Designing a nanobody against phosphoinositide phospholipase C

The starting design is a nanobody modelled against strands and loops of an amniote phosphoinositide phospholipase C, possibly a single domain of it. All structures and outcomes here come from computation, and no affinity has been measured.

Target sequence: MRSYVSFLFMQLISGYQLPPSNLSRTNKADPLVQIEIHGVPEDQVKQQTCVIKSNALCPRWNETFTFNVQVPELALVRFAVEDQISLAANEFLGQYTLPLLCMNKGYRHVPLFSKLGDRLDPASLFVYIWYY

Starting nanobody: QVQLQESGGGLVQAGGSLRLSCAASGRTSNINTMGWFRQAPGKEREFVAAISWSDGSTYDADSVKGRFAISRDNAKNTVYLQMNSLKPEDTAVYYCAATRGRYTTLREEYANYWGQGTQVTVSS

The two are predicted to dock like this:
């Protein structure tokens, strides 16, 4: 018996006014974005963008990601923005998590939140999302 | 896809020096950051040093800063760890590790490739 696998396509285009980290000065972060799928064990995966040097204001990644998701009904998609502070460590800047099936298709702004759930306005990501 | 092979481990007296090598083979064009971890008996594996393939920048753990130096030979796809002023606390299995593609931070959970390890023993 063959199982159906959903296909998630995502383009991580850019960030906007990413939050400062404890170890970086404002506007000087080296940001990257982790894209994580959480769900059944077979679907658990993460991918990330490259690091953009010294630009928290308007970093542009313009990178494309694809995911095969076996059980999309249980899948969560997490965006985690980090600052690369050294070759050995990253620092959290902000995140957003939502169910895969709640994601709207097309060009979207993704709001960013602290670990405590506080909105980090105006920090956001600009993405393109498609799935079927 | 990428194989990492360590060499240069061995037994050395405290205060001595040793140089580890890690040669990368296979699809090495995709490697971004290479470096070293170590694991002493009964302890967690810990970061030692890393070097970026793109710009040659380096980072050393505080416990080895000033004593160890990481370097790279671009032509040989090889990284080196020069270990000076060795202490008995440096006794461990040293593992070469590398990230690929977009993964630039060398953390244990992000490393795509690992060597088999080489034993370094520092006697007092």

Numbering runs sequentially along each chain, without an antibody scheme. The binder's framework residue F47 and CDR2 residues A50, S52 and Y59 gather around target S86, L87 and A88. In CDR3, R102 and Y103 lie against target Q48, with R102 also forming a salt bridge to target E63. Binder T104 and T105 hydrogen-bond to target Q84, and the L106 backbone pairs with that of target L87. Binder R107 and Y110 reach target E82 and Q34, respectively.

1. Is it true that R102I+Y103W+L106Y binds less tightly than the starting design? Yes, predicted binding is far weaker. Isoleucine cannot keep the salt bridge to target E63, and the other substitutions add bulk. The candidate has no reliable modelled position, so the cause stays open.

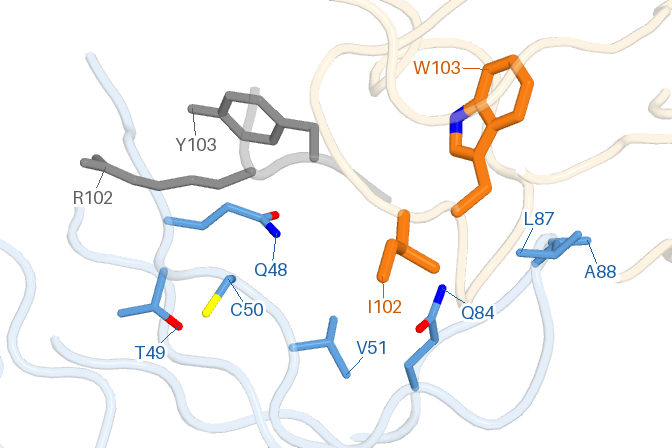
R102I and Y103W are overlaid on the earlier pose near target Q48, C50 and Q84, with old side chains gray, new ones orange and target residues blue. The close-ups each come from a single predicted structure, whose polar contacts are dashed; only those that persist from model to model count as bonds in the text.

2. Does the binder attach better after R102G? No, it is predicted to attach less well, and its placement becomes uncertain. Glycine removes a side chain that lies along target Q48, T49 and C50 and pairs with E63, which suggests that these contacts help anchor CDR3.

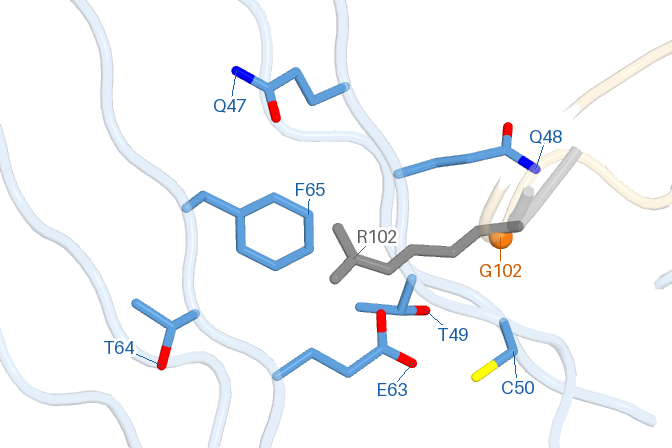
R102G is shown with target Q48, T49, C50 and E63.

3. Does T33V+R102K+R107M damage binding? It doesn't; predicted binding improves, and this becomes the best design so far. K102 preserves arginine's contacts, including the salt bridge. M107 trades a salt bridge with target E82 for packing against target A89 and N90, while CDR1 position 33 still only grazes target L87. Binder Y110 gains a hydrogen bond to target E82, and T104 loses its packing against target V51. No single substitution can be credited.

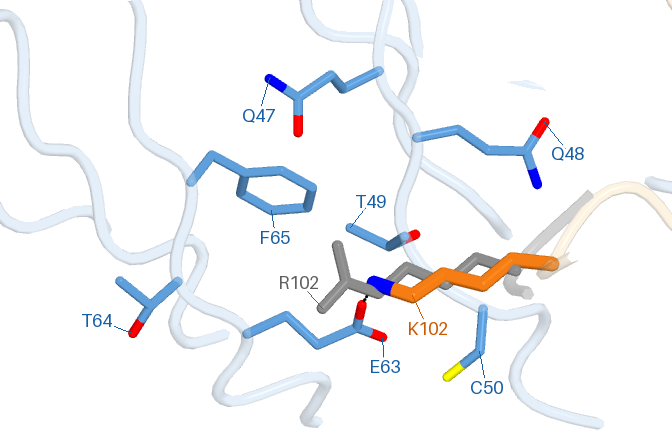
R102K is shown with target Q48, T49, C50 and E63.

4. After Y103I+Y110N, does the binder hold on more or less avidly? More avidly, the prediction suggests, and both substitutions carry forward. I103 rests against target Q48 as tyrosine does, but N110 gives up hydrogen bonds to target Q34 and E82, and binder M107 eases off target N90. These losses do not explain the gain.

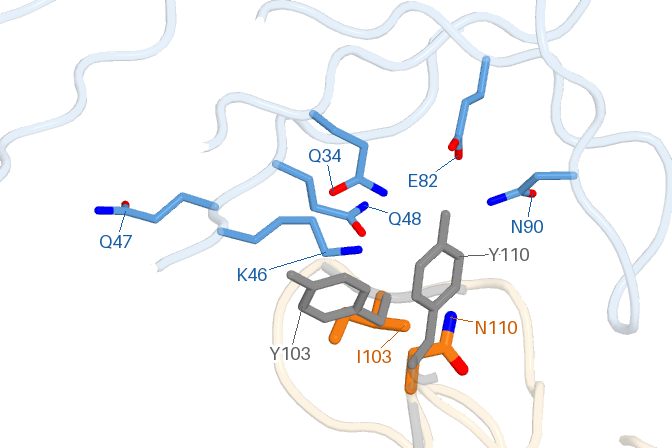
Y103I and Y110N appear with target Q34, Q48 and E82.

5. Is it true that D55A+T105V binds less tightly than the best design so far? Yes, in the model it does. Position 55 has no lasting target contact either way. Valine resembles threonine in shape and keeps much of its packing, but lacks the hydroxyl that bonds to target Q84 and N90, a likely reason for the decline.

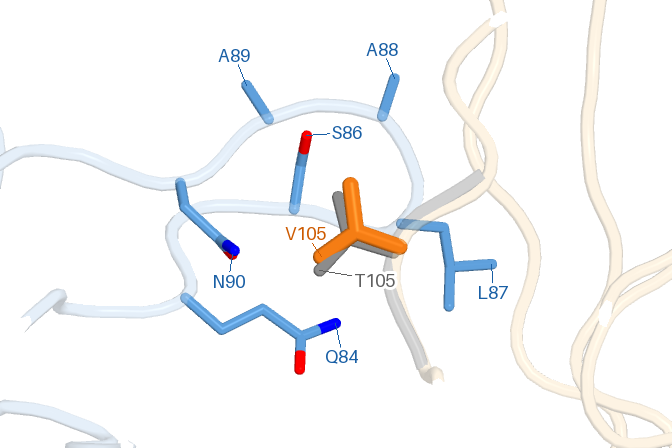
T105V is shown among target Q84, A88, A89 and N90.

6. Could S52T+Y59R+T104V make the binder attach better? No, predicted attachment is about as before, and the candidate is set aside. Position 52 still skims target L87, and R59 keeps target S86 and L87 but loses A88. V104 retains the backbone hydrogen bond to target Q84 and swaps the side-chain one for packing against target V51, so a hydroxyl seems optional here.

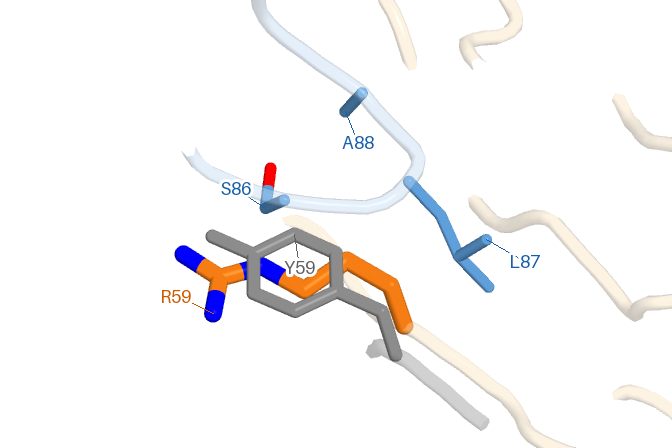
Y59R is shown beside target S86, L87 and A88.

7. Does I51R+S57E+L106Y damage binding? It does; predicted binding suffers greatly, with no dependable pose. Two charges enter CDR2 at the edge of the target's hydrophobic L87, and a large ring replaces the leucine whose backbone bonds to that same residue. Any of these could be responsible.

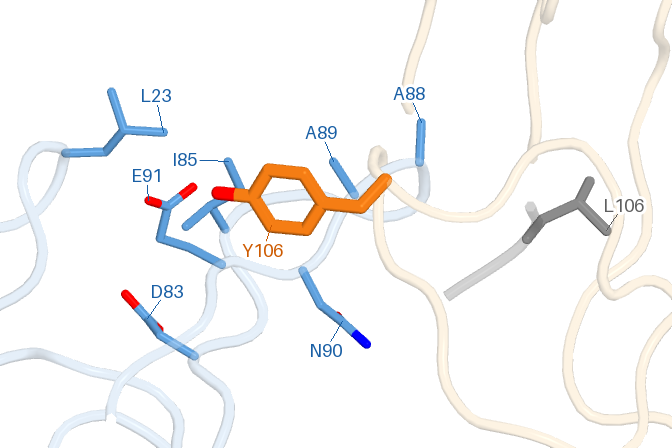
L106Y is overlaid on the earlier pose near target I85, A88, A89 and N90.

8. After V33L, is binding more or less avid? Less avid, by the prediction, so V33 stays. Both side chains merely brush target L87, and the contacts do not explain the loss. Leucine may fit less comfortably among the binder's own loops.

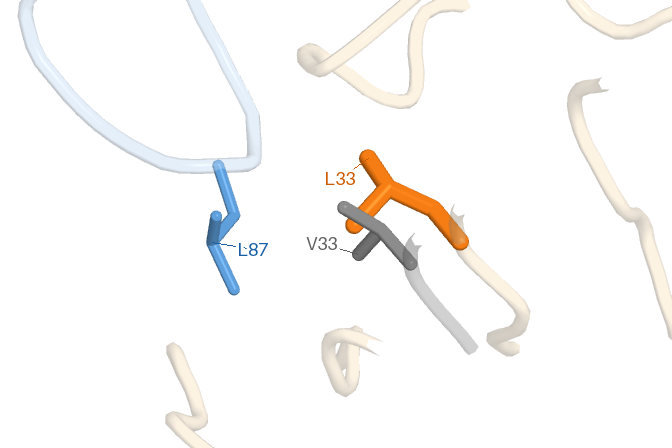
V33L is shown with target L87.

9. Is it true that S52G+I103V loosens binding? No, computed binding is roughly equal, and neither substitution is kept. Position 52 remains marginal to target L87, while the shorter V103 scarcely reaches target Q48. Close packing there appears to matter little.

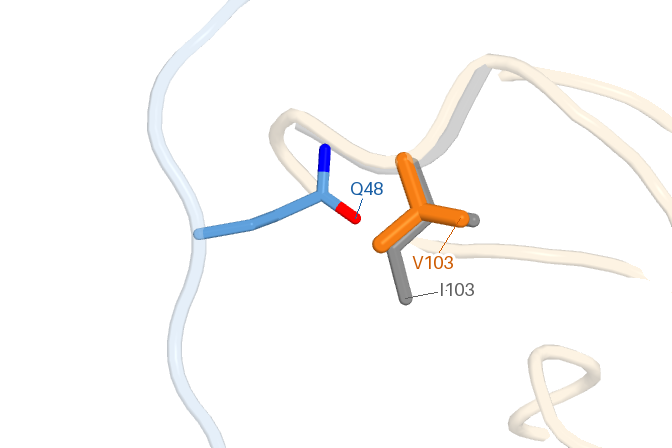
I103V is shown with target Q48.

10. Does the binder attach better with S57K+I103F? No, it is expected to attach about as before, so the best design so far stands. F103 extends the contact from target Q48 to K46 and Q47, and binder N110 gains a hydrogen bond to target K46. Position 57 still just skims target L87. The added contacts bring no evident net benefit.

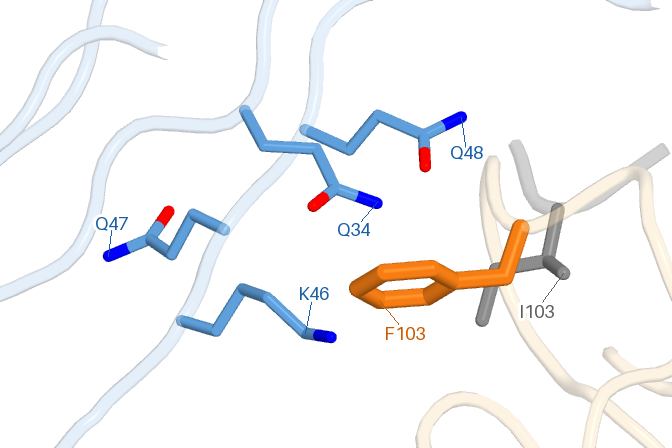
I103F appears with target K46, Q47 and Q48.

11. Does Y59H+T104K+T105A harm binding? It does; modelled binding falls sharply, and the binder cannot be placed with confidence. Both threonine hydroxyls that bond to target Q84 disappear, and a smaller ring replaces the tyrosine covering target S86 to A88. Several neighbouring supports may be failing together.

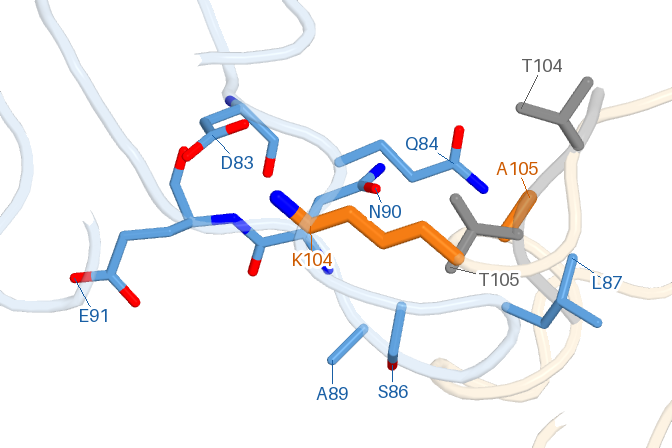
T105A and T104K are overlaid on the earlier pose near target Q84, L87 and N90.

12. After S57R+K102S+T104K, does the binder bind more or less avidly? Far less avidly, the model indicates. S102 hydrogen-bonds to the backbone of target Q48 but loses the salt bridge to target E63. R57 lies against target L87 while bringing positive charge near target K53. These electrostatic costs plausibly outweigh the new contacts of K104 with target Q48, C50 and V51.

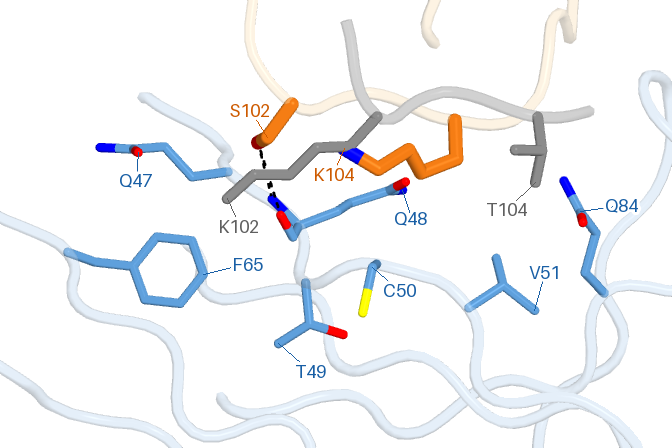
T104K and K102S are shown with target Q48, C50, V51 and Q84.

13. Is it true that N32V binds less tightly than the best design so far? No, it is predicted to bind more tightly, and it carries forward. Neither side chain makes steady contact with the target, so the contacts offer no explanation. An indirect effect on the shape of CDR1 is possible.

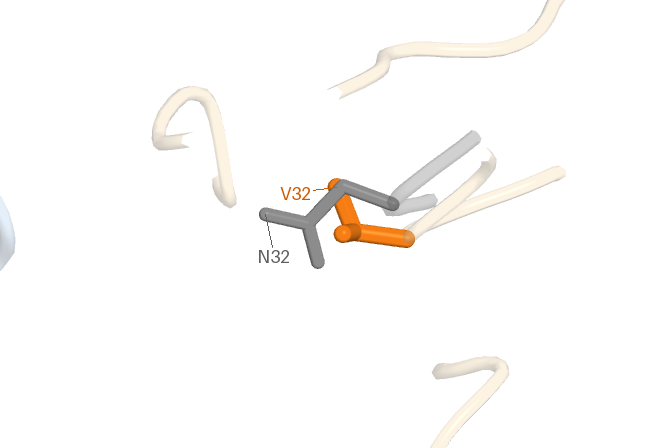
N32V is shown with no target residue near enough to draw.

14. Could M107I make the binder attach better? No, computed attachment is much the same, and methionine stays. Both residues touch target A88, A89 and N90 only lightly, which may be why either hydrophobic shape serves.

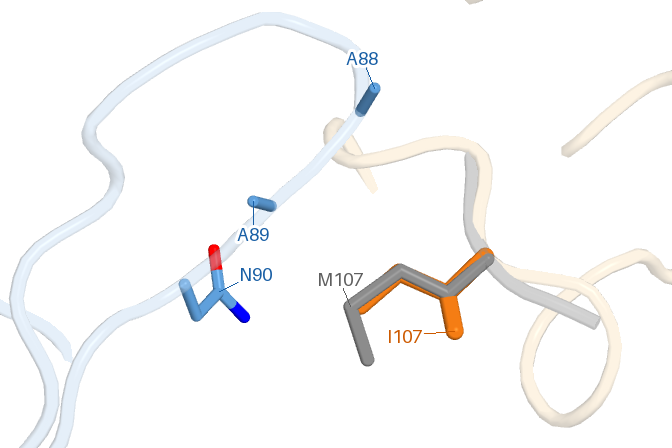
M107I appears beside target A88, A89 and N90.

15. Does I103L+T104K+T105I damage binding? It does; predicted binding suffers badly, and no trustworthy pose emerges. I103 hardly reaches target Q48 beforehand, so suspicion falls more on replacing the two threonines, which between them hydrogen-bond to target Q84 and N90.

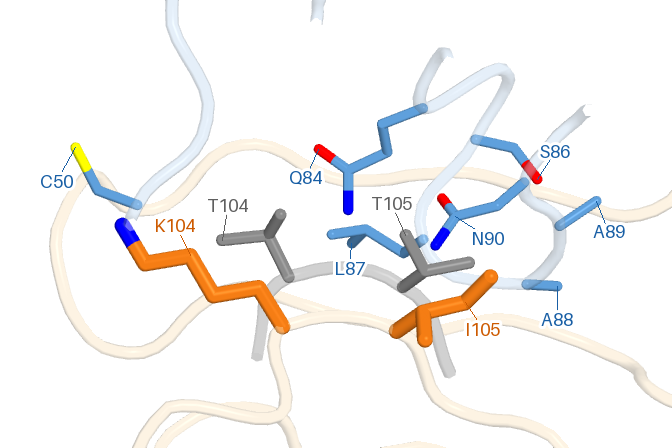
T105I and T104K are shown with target Q84, A88, A89 and N90.

16. After A50R+T105L, is binding more or less avid? Far less avid in the prediction, with the binder's placement unresolved. The small A50 sits against target L87, where arginine may be too large, and leucine cannot replace the hydrogen bonds of binder T105. The two effects cannot be separated.

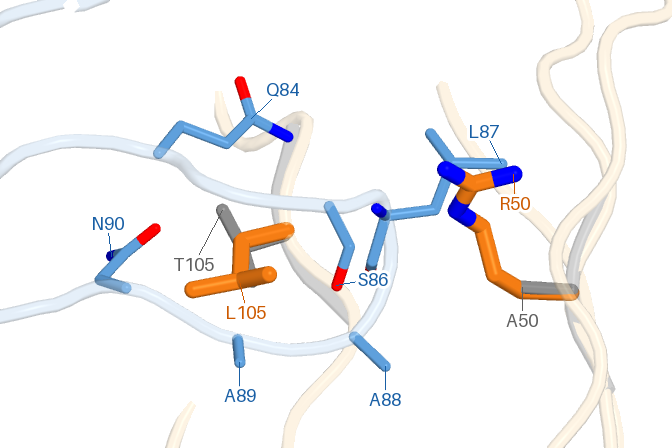
T105L and A50R are overlaid on the earlier pose near target Q84, L87 and N90.

17. Is it true that S52L+T104L+T105V weakens binding? Yes, the candidate is predicted to bind less tightly. L52 maintains contact with target L87, and L104 leans on target V51 and Q84 while keeping its backbone bond. The side-chain hydrogen bonds to target Q84 and N90 vanish, however, and hydrophobic packing apparently does not compensate.

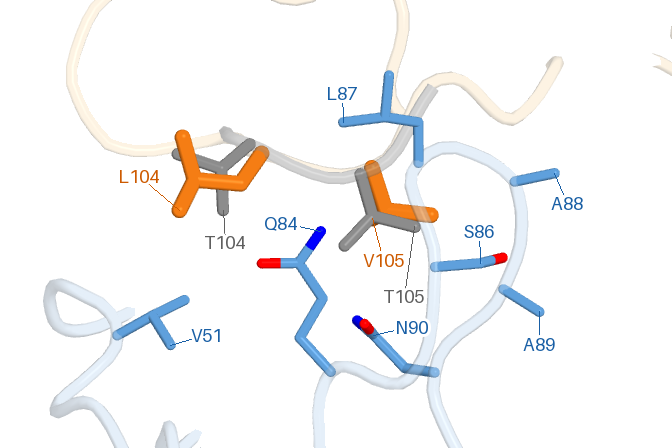
T105V and T104L appear with target V51, Q84 and N90.

The best design overall carries N32V+T33V+R102K+Y103I+R107M+Y110N, from candidates 3, 4 and 13. It is predicted to bind far better than the starting design, and its interface is modelled with confidence.

Final nanobody: QVQLQESGGGLVQAGGSLRLSCAASGRTSNIVVMGWFRQAPGKEREFVAAISWSDGSTYDADSVKGRFAISRDNAKNTVYLQMNSLKPEDTAVYYCAATRGKITTLMEENANYWGQGTQVTVSS

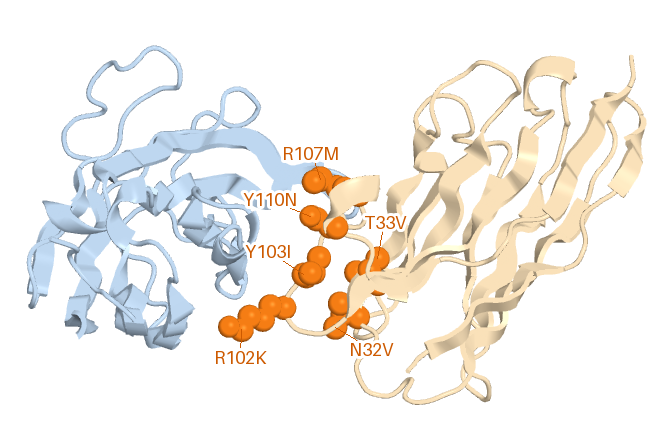
The final complex shows the target in pale blue and the binder in pale orange, with side chains that differ from the start as orange spheres.

What does this target want from a binder? The predictions favor a cradle around target S86 to A88, built from aromatic F47 and Y59 and small A50 and S52, with the L106 backbone bonded to target L87. They favor a long, positive side chain at binder position 102, lying along target T49 and C50 and pairing with E63. They also favor threonine at 105, bonding to target Q84 and N90: every candidate replacing it fares worse, although none changes it alone. Binder position 104 supplies a backbone bond to target Q84 and seems to accept threonine or valine.

At the binder's margins, the predictions prefer valine at 32 and 33 and tolerate several hydrophobic residues at 103 and 107. They disfavor glycine at 102 and leucine at 33. On the weaker evidence of combined substitutions, they also argue against lysine at 104, tyrosine at 106 and arginine at 50 or 51.